Substitutions in a minibinder against phosphocarrier protein HPr

The target was phosphocarrier protein HPr: MKIRLNDSTDATEIVSIANRFKNCDIDAQFGRYVIDLKSILGVLSFGLPKDIDINIMGPEIDIEIFNKAIKKWRV

The starting binder was: SIRQEIEFLFRAAATLHRLVEAETREEREEPISQLRDALVEARGVEDASLRRQFADDGVSFLRRVLEEDPGDPDAAELLEAMLRYRAEQ

Structure prediction before any mutation:
Amino acid sequence: MKIRLNDSTDATEIVSIANRFKNCDIDAQFGRYVIDLKSILGVLSFGLPKDIDINIMGPEIDIEIFNKAIKKWRV
Amino acid sequence: SIRQEIEFLFRAAATLHRLVEAETREEREEPISQLRDALVEARGVEDASLRRQFADDGVSFLRRVLEEDPGDPDAAELLEAMLRYRAEQ
Repeated sequence: MKIRLNDSTDATEIVSIANRFKNCDIDAQFGRYVIDLKSILGVLSFGLPKDIDINIMGPEIDIEIFNKAIKKWRV
Repeated sequence: SIRQEIEFLFRAAATLHRLVEAETREEREEPISQLRDALVEARGVEDASLRRQFADDGVSFLRRVLEEDPGDPDAAELLEAMLRYRAEQ
């Protein structure tokens, strides 16, 4: 799923959401760089605003809930 | 302090961002130097989660740099230092 984060407020919110999913691995990718979406440092390191690719691996129900929760940033 | 840790967070993020934007070995010289300084500062950061995030992200970014430029000696040396630091966290 590709999303757009505009500022550090967006970064803080999406990182908070990601940290609720203890049984999921959630990667954020920009170009060749991949970071853990649960890391606020990693998200900020991409330089905002930025369009990033989100990949989540885990239980199907958690994936469904997570994707709904971040849909407001979808591009 | 919380203020010092927040200042470290934003400086480290800005440094890593500059590393991401650099496309040549010459352009990487300054962000690598700044990242080396950030690694020294990280040892004084009290928040264990922040130290771990810094180590993981630094390793991830430096590995990608070395995939594009395997012969960059400064990146390789810093990756080794960052891996050692990560093992201590």

All structures and binding effects described here were computed, and none was measured in an experiment.

The first step, F61A, was computed to be highly unfavorable. Phe61, on the binder's third helix, had rested against the target's Tyr33, Ile35, Ser45 and Phe46. With alanine there, no reliable complex was predicted, suggesting that the starting design depended on that ring.

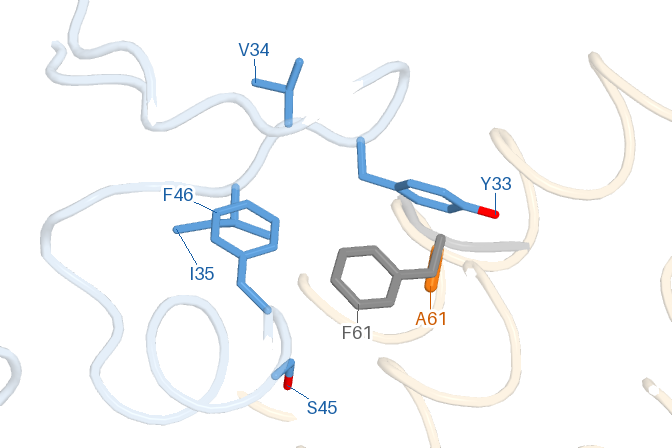
F61A overlaid on the earlier pose, with the old side chain gray, the new one orange, and target Tyr33, Ile35, Ser45 and Phe46 blue. In every panel, a dashed line is a polar contact in that particular model; the text follows the consensus of the predictions, so the two can differ.

Step two paired F54V with R84E, and predicted binding was much weaker than at the start. The binder's Phe54 had touched target Leu41, while Arg84, on its fourth helix, had no consistent partner on HPr. The variant could not be placed with confidence, and neither substitution could be blamed separately.

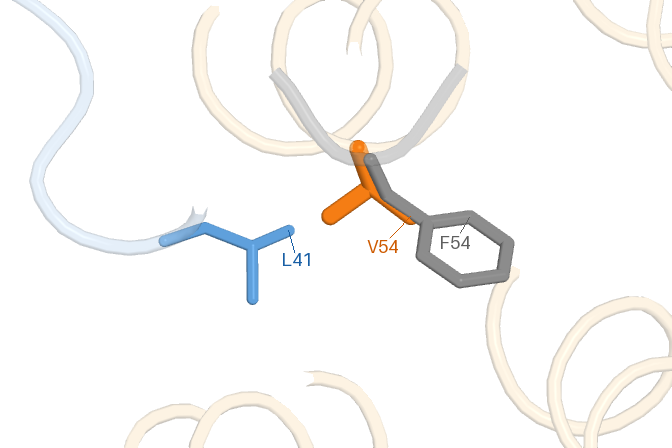
F54V overlaid on the earlier pose beside target Leu41.

In step three, F61A together with E68A was computed to be very unfavorable. Besides the ring at position 61, the binder lost a glutamate that had lain against target Arg32. The binding mode became uncertain, but F61A alone had already done that, so little was learned about Glu68.

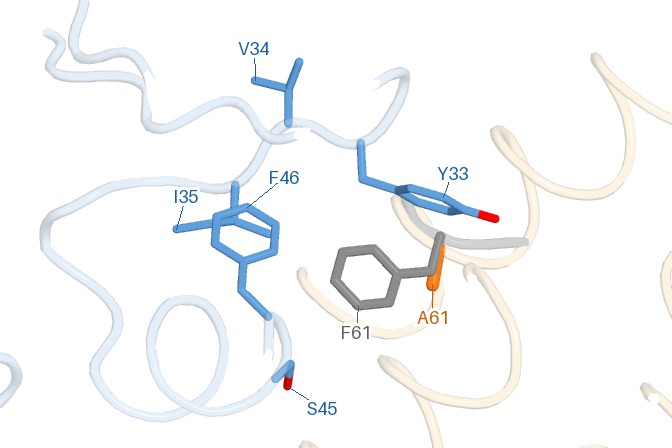
F61A superimposed on the earlier pose near target Tyr33, Ile35, Ser45 and Phe46.

Step four, R64D, made predicted binding far weaker. Arg64, on the binder's third helix, had lain along target Arg32 and Tyr33 and hydrogen-bonded to the Arg32 backbone. An acid might seem a natural partner for a target arginine, yet aspartate gave no dependable bound structure.

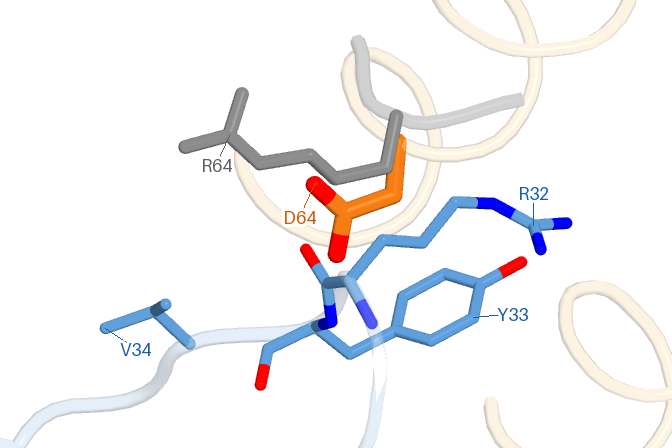
R64D overlaid on the earlier pose with target Arg32, Tyr33 and Val34.

Step five combined F61Y and R64E, which were computed to be strongly unfavorable. The pair added a hydroxyl to the ring facing target Tyr33 and Ile35 and put a longer acid near target Arg32. No convincing complex emerged, and either change could have been responsible. The starting design remained the running best.

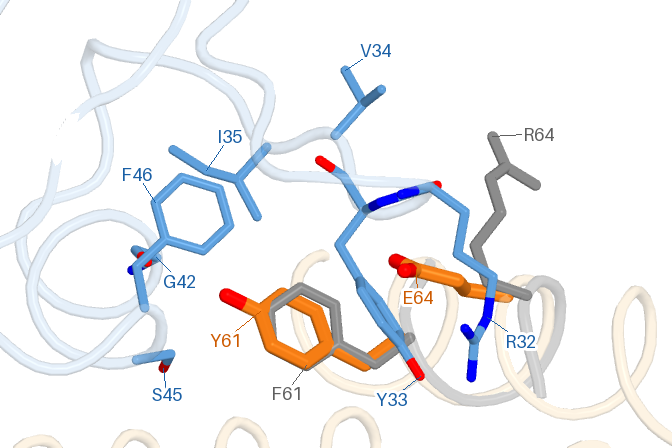
F61Y and R64E superimposed on the earlier pose near target Arg32, Tyr33, Ile35 and Phe46.

With R64V in step six, predicted binding was much stronger, and this variant became the running best. Valine gave up the backbone hydrogen bond but stayed against target Arg32 and Tyr33. Elsewhere, the binder's Glu21 gained a salt bridge to target Lys50, and its Gln53 a hydrogen bond to target Ser39. Relief of repulsion between two arginines could not be the whole explanation, since aspartate had also removed the positive charge. More plausibly, a compact nonpolar group suited the tyrosine ring and the hydrocarbon stem of the target arginine.

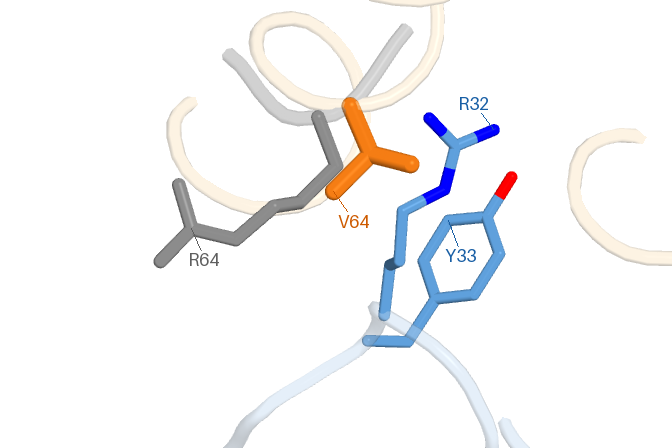
R64V beside target Arg32 and Tyr33.

Step seven added D57M to the R64V design and was computed to be unfavorable. The binder's Asp57, also on the third helix, had hydrogen-bonded to target Ser39 and the backbone of Gly42. Methionine instead leaned on target Ile35, Leu41 and Gly42, while the binder's Phe61 lost contact with target Phe46. The added packing apparently did not repay the loss of both hydrogen bonds.

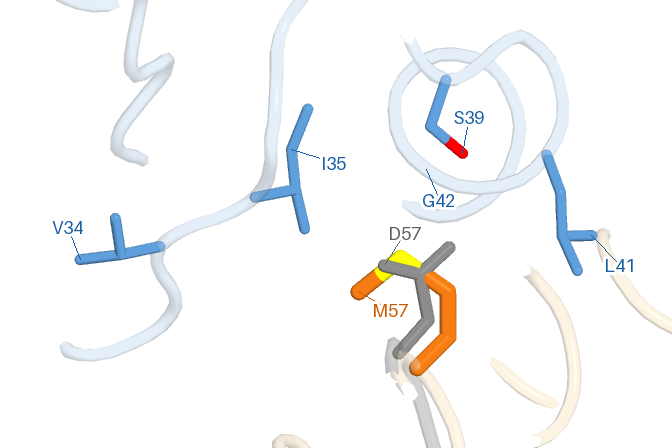
D57M among target Ile35, Ser39, Leu41 and Gly42.

A13S, in step eight, left predicted binding far weaker. Ala13, on the binder's first helix, had sat against target Leu44, and the serine variant had no trustworthy placement. A hydroxyl is costly to bury without a partner, which may explain why so small a change mattered.

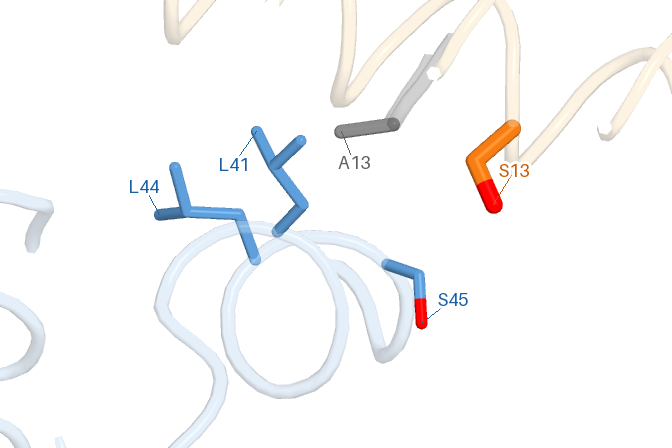
A13S near target Leu41, Leu44 and Ser45.

Step nine was H17R, for which predicted binding was weaker. His17, one turn further along the binder's first helix, had touched target Phe46 and Gly47 and shared a hydrogen bond between backbones with Ser45. Arginine kept only the Gly47 contact, and the salt bridge from binder Glu21 to target Lys50 disappeared. A compact ring probably fitted here better than a long, positively charged chain.

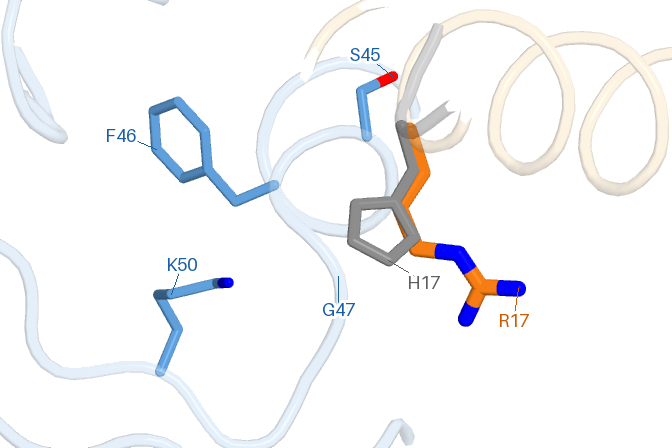
H17R with target Ser45, Phe46, Gly47 and Lys50.

Step ten joined F54V with D57N. The pair was computed to be favorable and was carried forward alongside R64V. Valine preserved the contact with target Leu41, and asparagine kept the hydrogen bond to target Ser39 but not the one to Gly42. On the binder's first helix, Leu9, Phe10 and Leu16 gained contacts with target Leu44, Ser8 and Leu41, respectively, while binder Phe61 parted from target Phe46. The helices may have settled differently, though neither substitution could be credited alone.

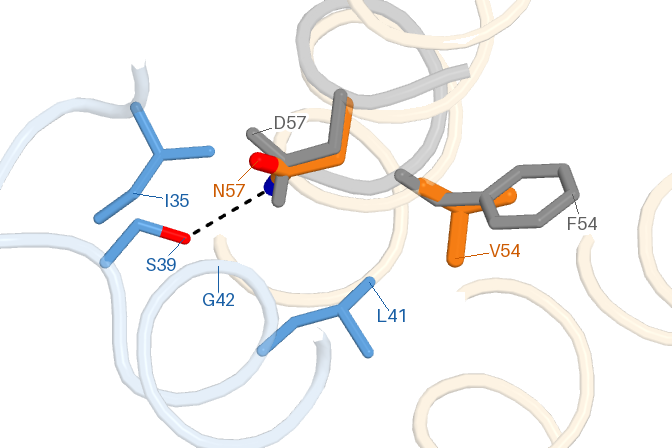
F54V and D57N near target Ile35, Ser39, Leu41 and Gly42.

Step eleven applied F61A to this design, and predicted binding was stronger, giving a new running best. The ring had contacted target Tyr33, Ile35 and Ser45, whereas alanine only grazed Tyr33. The binder's His17 gained packing against target Ser45, and its Ser60 lost a hydrogen bond to the backbone of target Val34. These contacts did not readily explain the gain. The same substitution had been highly unfavorable in step one, so its effect depended on the intervening changes at binder positions 54, 57 and 64, singly or together.

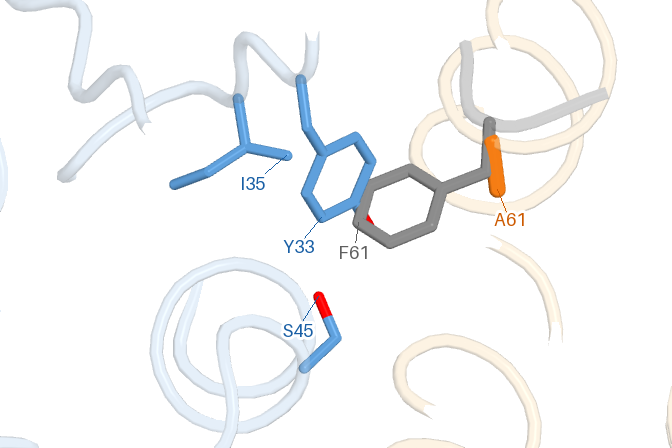
F61A beside target Tyr33, Ile35 and Ser45.

In step twelve, A13L with E67V was computed to be highly unfavorable. The binder's Ala13 had met target Leu44, and Glu67, on its third helix, had formed a salt bridge with target Arg32. No reliable complex was obtained. Leucine might have crowded the interface, but valine also ruled out the charge pair.

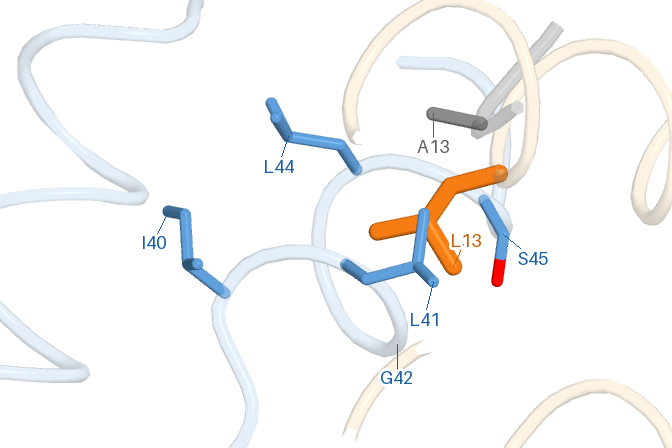
A13L overlaid on the earlier pose near target Ile40, Leu41, Leu44 and Ser45.

Step thirteen paired A13L with E67Q, and predicted binding was again much weaker. Glutamine closely preserved the shape of the glutamate facing target Arg32, yet the bound arrangement remained uncertain. Suspicion therefore fell on the leucine that both variants shared.

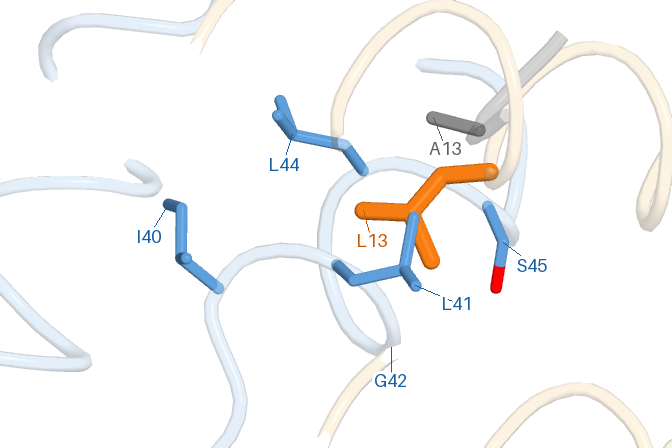
A13L superimposed on the earlier pose with target Ile40, Leu41, Gly42, Leu44 and Ser45.

E67Q alone, in step fourteen, left predicted binding essentially unchanged and was not kept. The salt bridge with target Arg32 gave way to a glancing contact, so that charge pair appeared dispensable. This pointed to A13L as the main cause of the two preceding losses. Together with A13S, it suggested that binder position 13 needed to be both small and nonpolar.

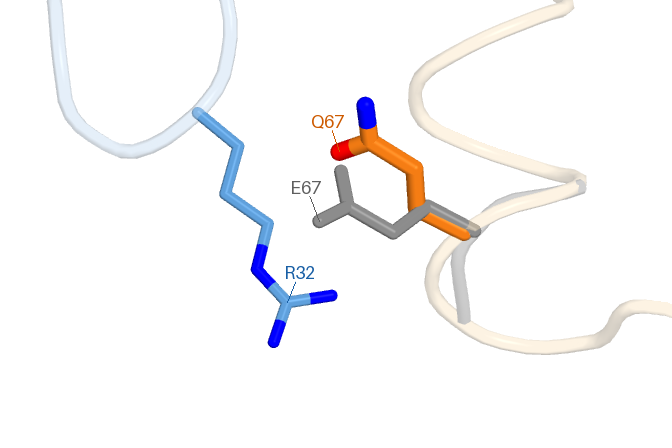
E67Q beside target Arg32.

Step fifteen, A61L, was computed to be strongly unfavorable. Leucine made fuller contact with target Tyr33 than alanine had, and the binder's Glu68 came against target Arg32, so the contacts offered no clear cause. As in step eleven, this version of the binder fared better with the smaller residue at position 61.

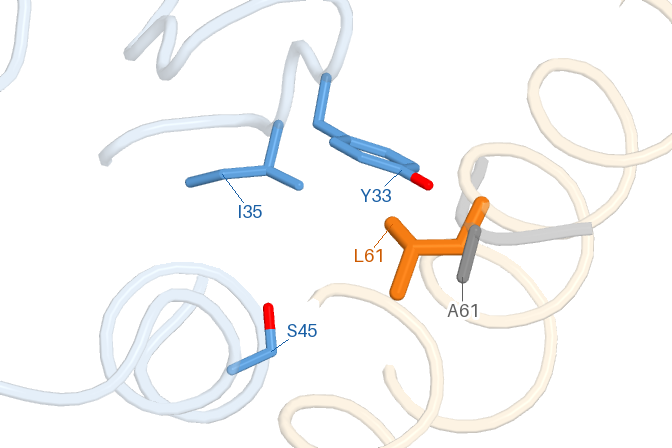
A61L near target Tyr33, Ile35 and Ser45.

With Q53I in step sixteen, predicted binding was far weaker. Gln53, on the binder's third helix, had nestled against target Ser39 and Leu41 while hydrogen-bonding to Ser39 and the backbones of Ile40 and Leu41. Isoleucine retained only the Leu41 packing, and the binder's Val54 lost its own contact with that residue. New hydrogen bonds from binder His17 and Asn57 to the target backbone at Ser45 and Gly42, respectively, did not compensate. The glutamine amide had probably anchored the helix in a way that a hydrocarbon could not.

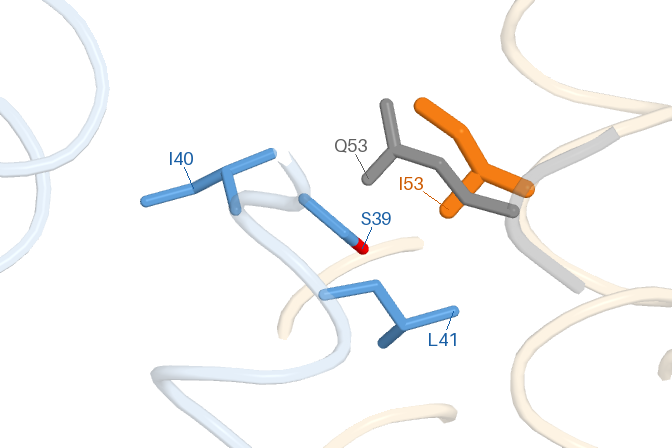
Q53I with target Ser39, Ile40 and Leu41.

The best design overall came from step eleven and carried F54V, D57N, F61A and R64V. Its interface was modelled with confidence, and its predicted binding was much stronger than that of the starting binder.

Its sequence was: SIRQEIEFLFRAAATLHRLVEAETREEREEPISQLRDALVEARGVEDASLRRQVADNGVSALRVVLEEDPGDPDAAELLEAMLRYRAEQ

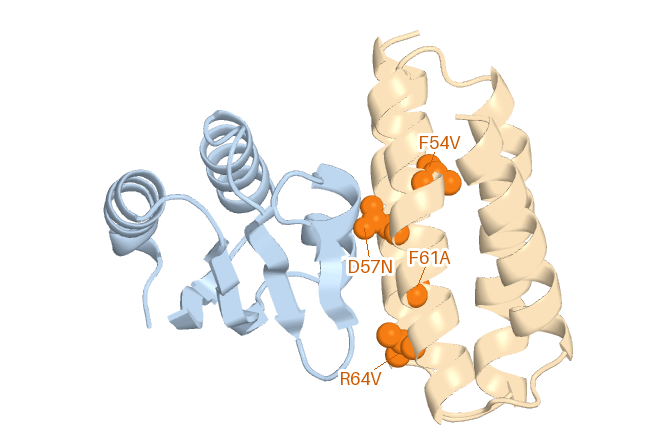
The final complex, with the target pale blue, the binder pale orange and the side chains that differ from the start as orange spheres.

The predictions favored a binder that covered HPr's Ile40, Leu41 and Leu44 with nonpolar side chains, supplied by Leu9, Phe10, Ala13 and Leu16 on its first helix and Val54 on its third. The binder's Val20 and Val64 offered compact hydrophobic surfaces to target Tyr33. Polar groups were preferred where the target presented hydrogen-bonding partners: binder His17 at the backbone of target Phe46, binder Gln53 at target Ser39 and the adjoining backbone, and binder Asn57 at that same serine. Alanine was the best residue tried at binder position 61, but was favored only once the other three substitutions were present.

The changes to avoid in the binder, according to the predictions, were added bulk or polarity at position 13, arginine at 17, hydrophobic replacements at 53 or 57, leucine at 61 and aspartate at 64. The salt bridge from position 67 to target Arg32 appeared optional.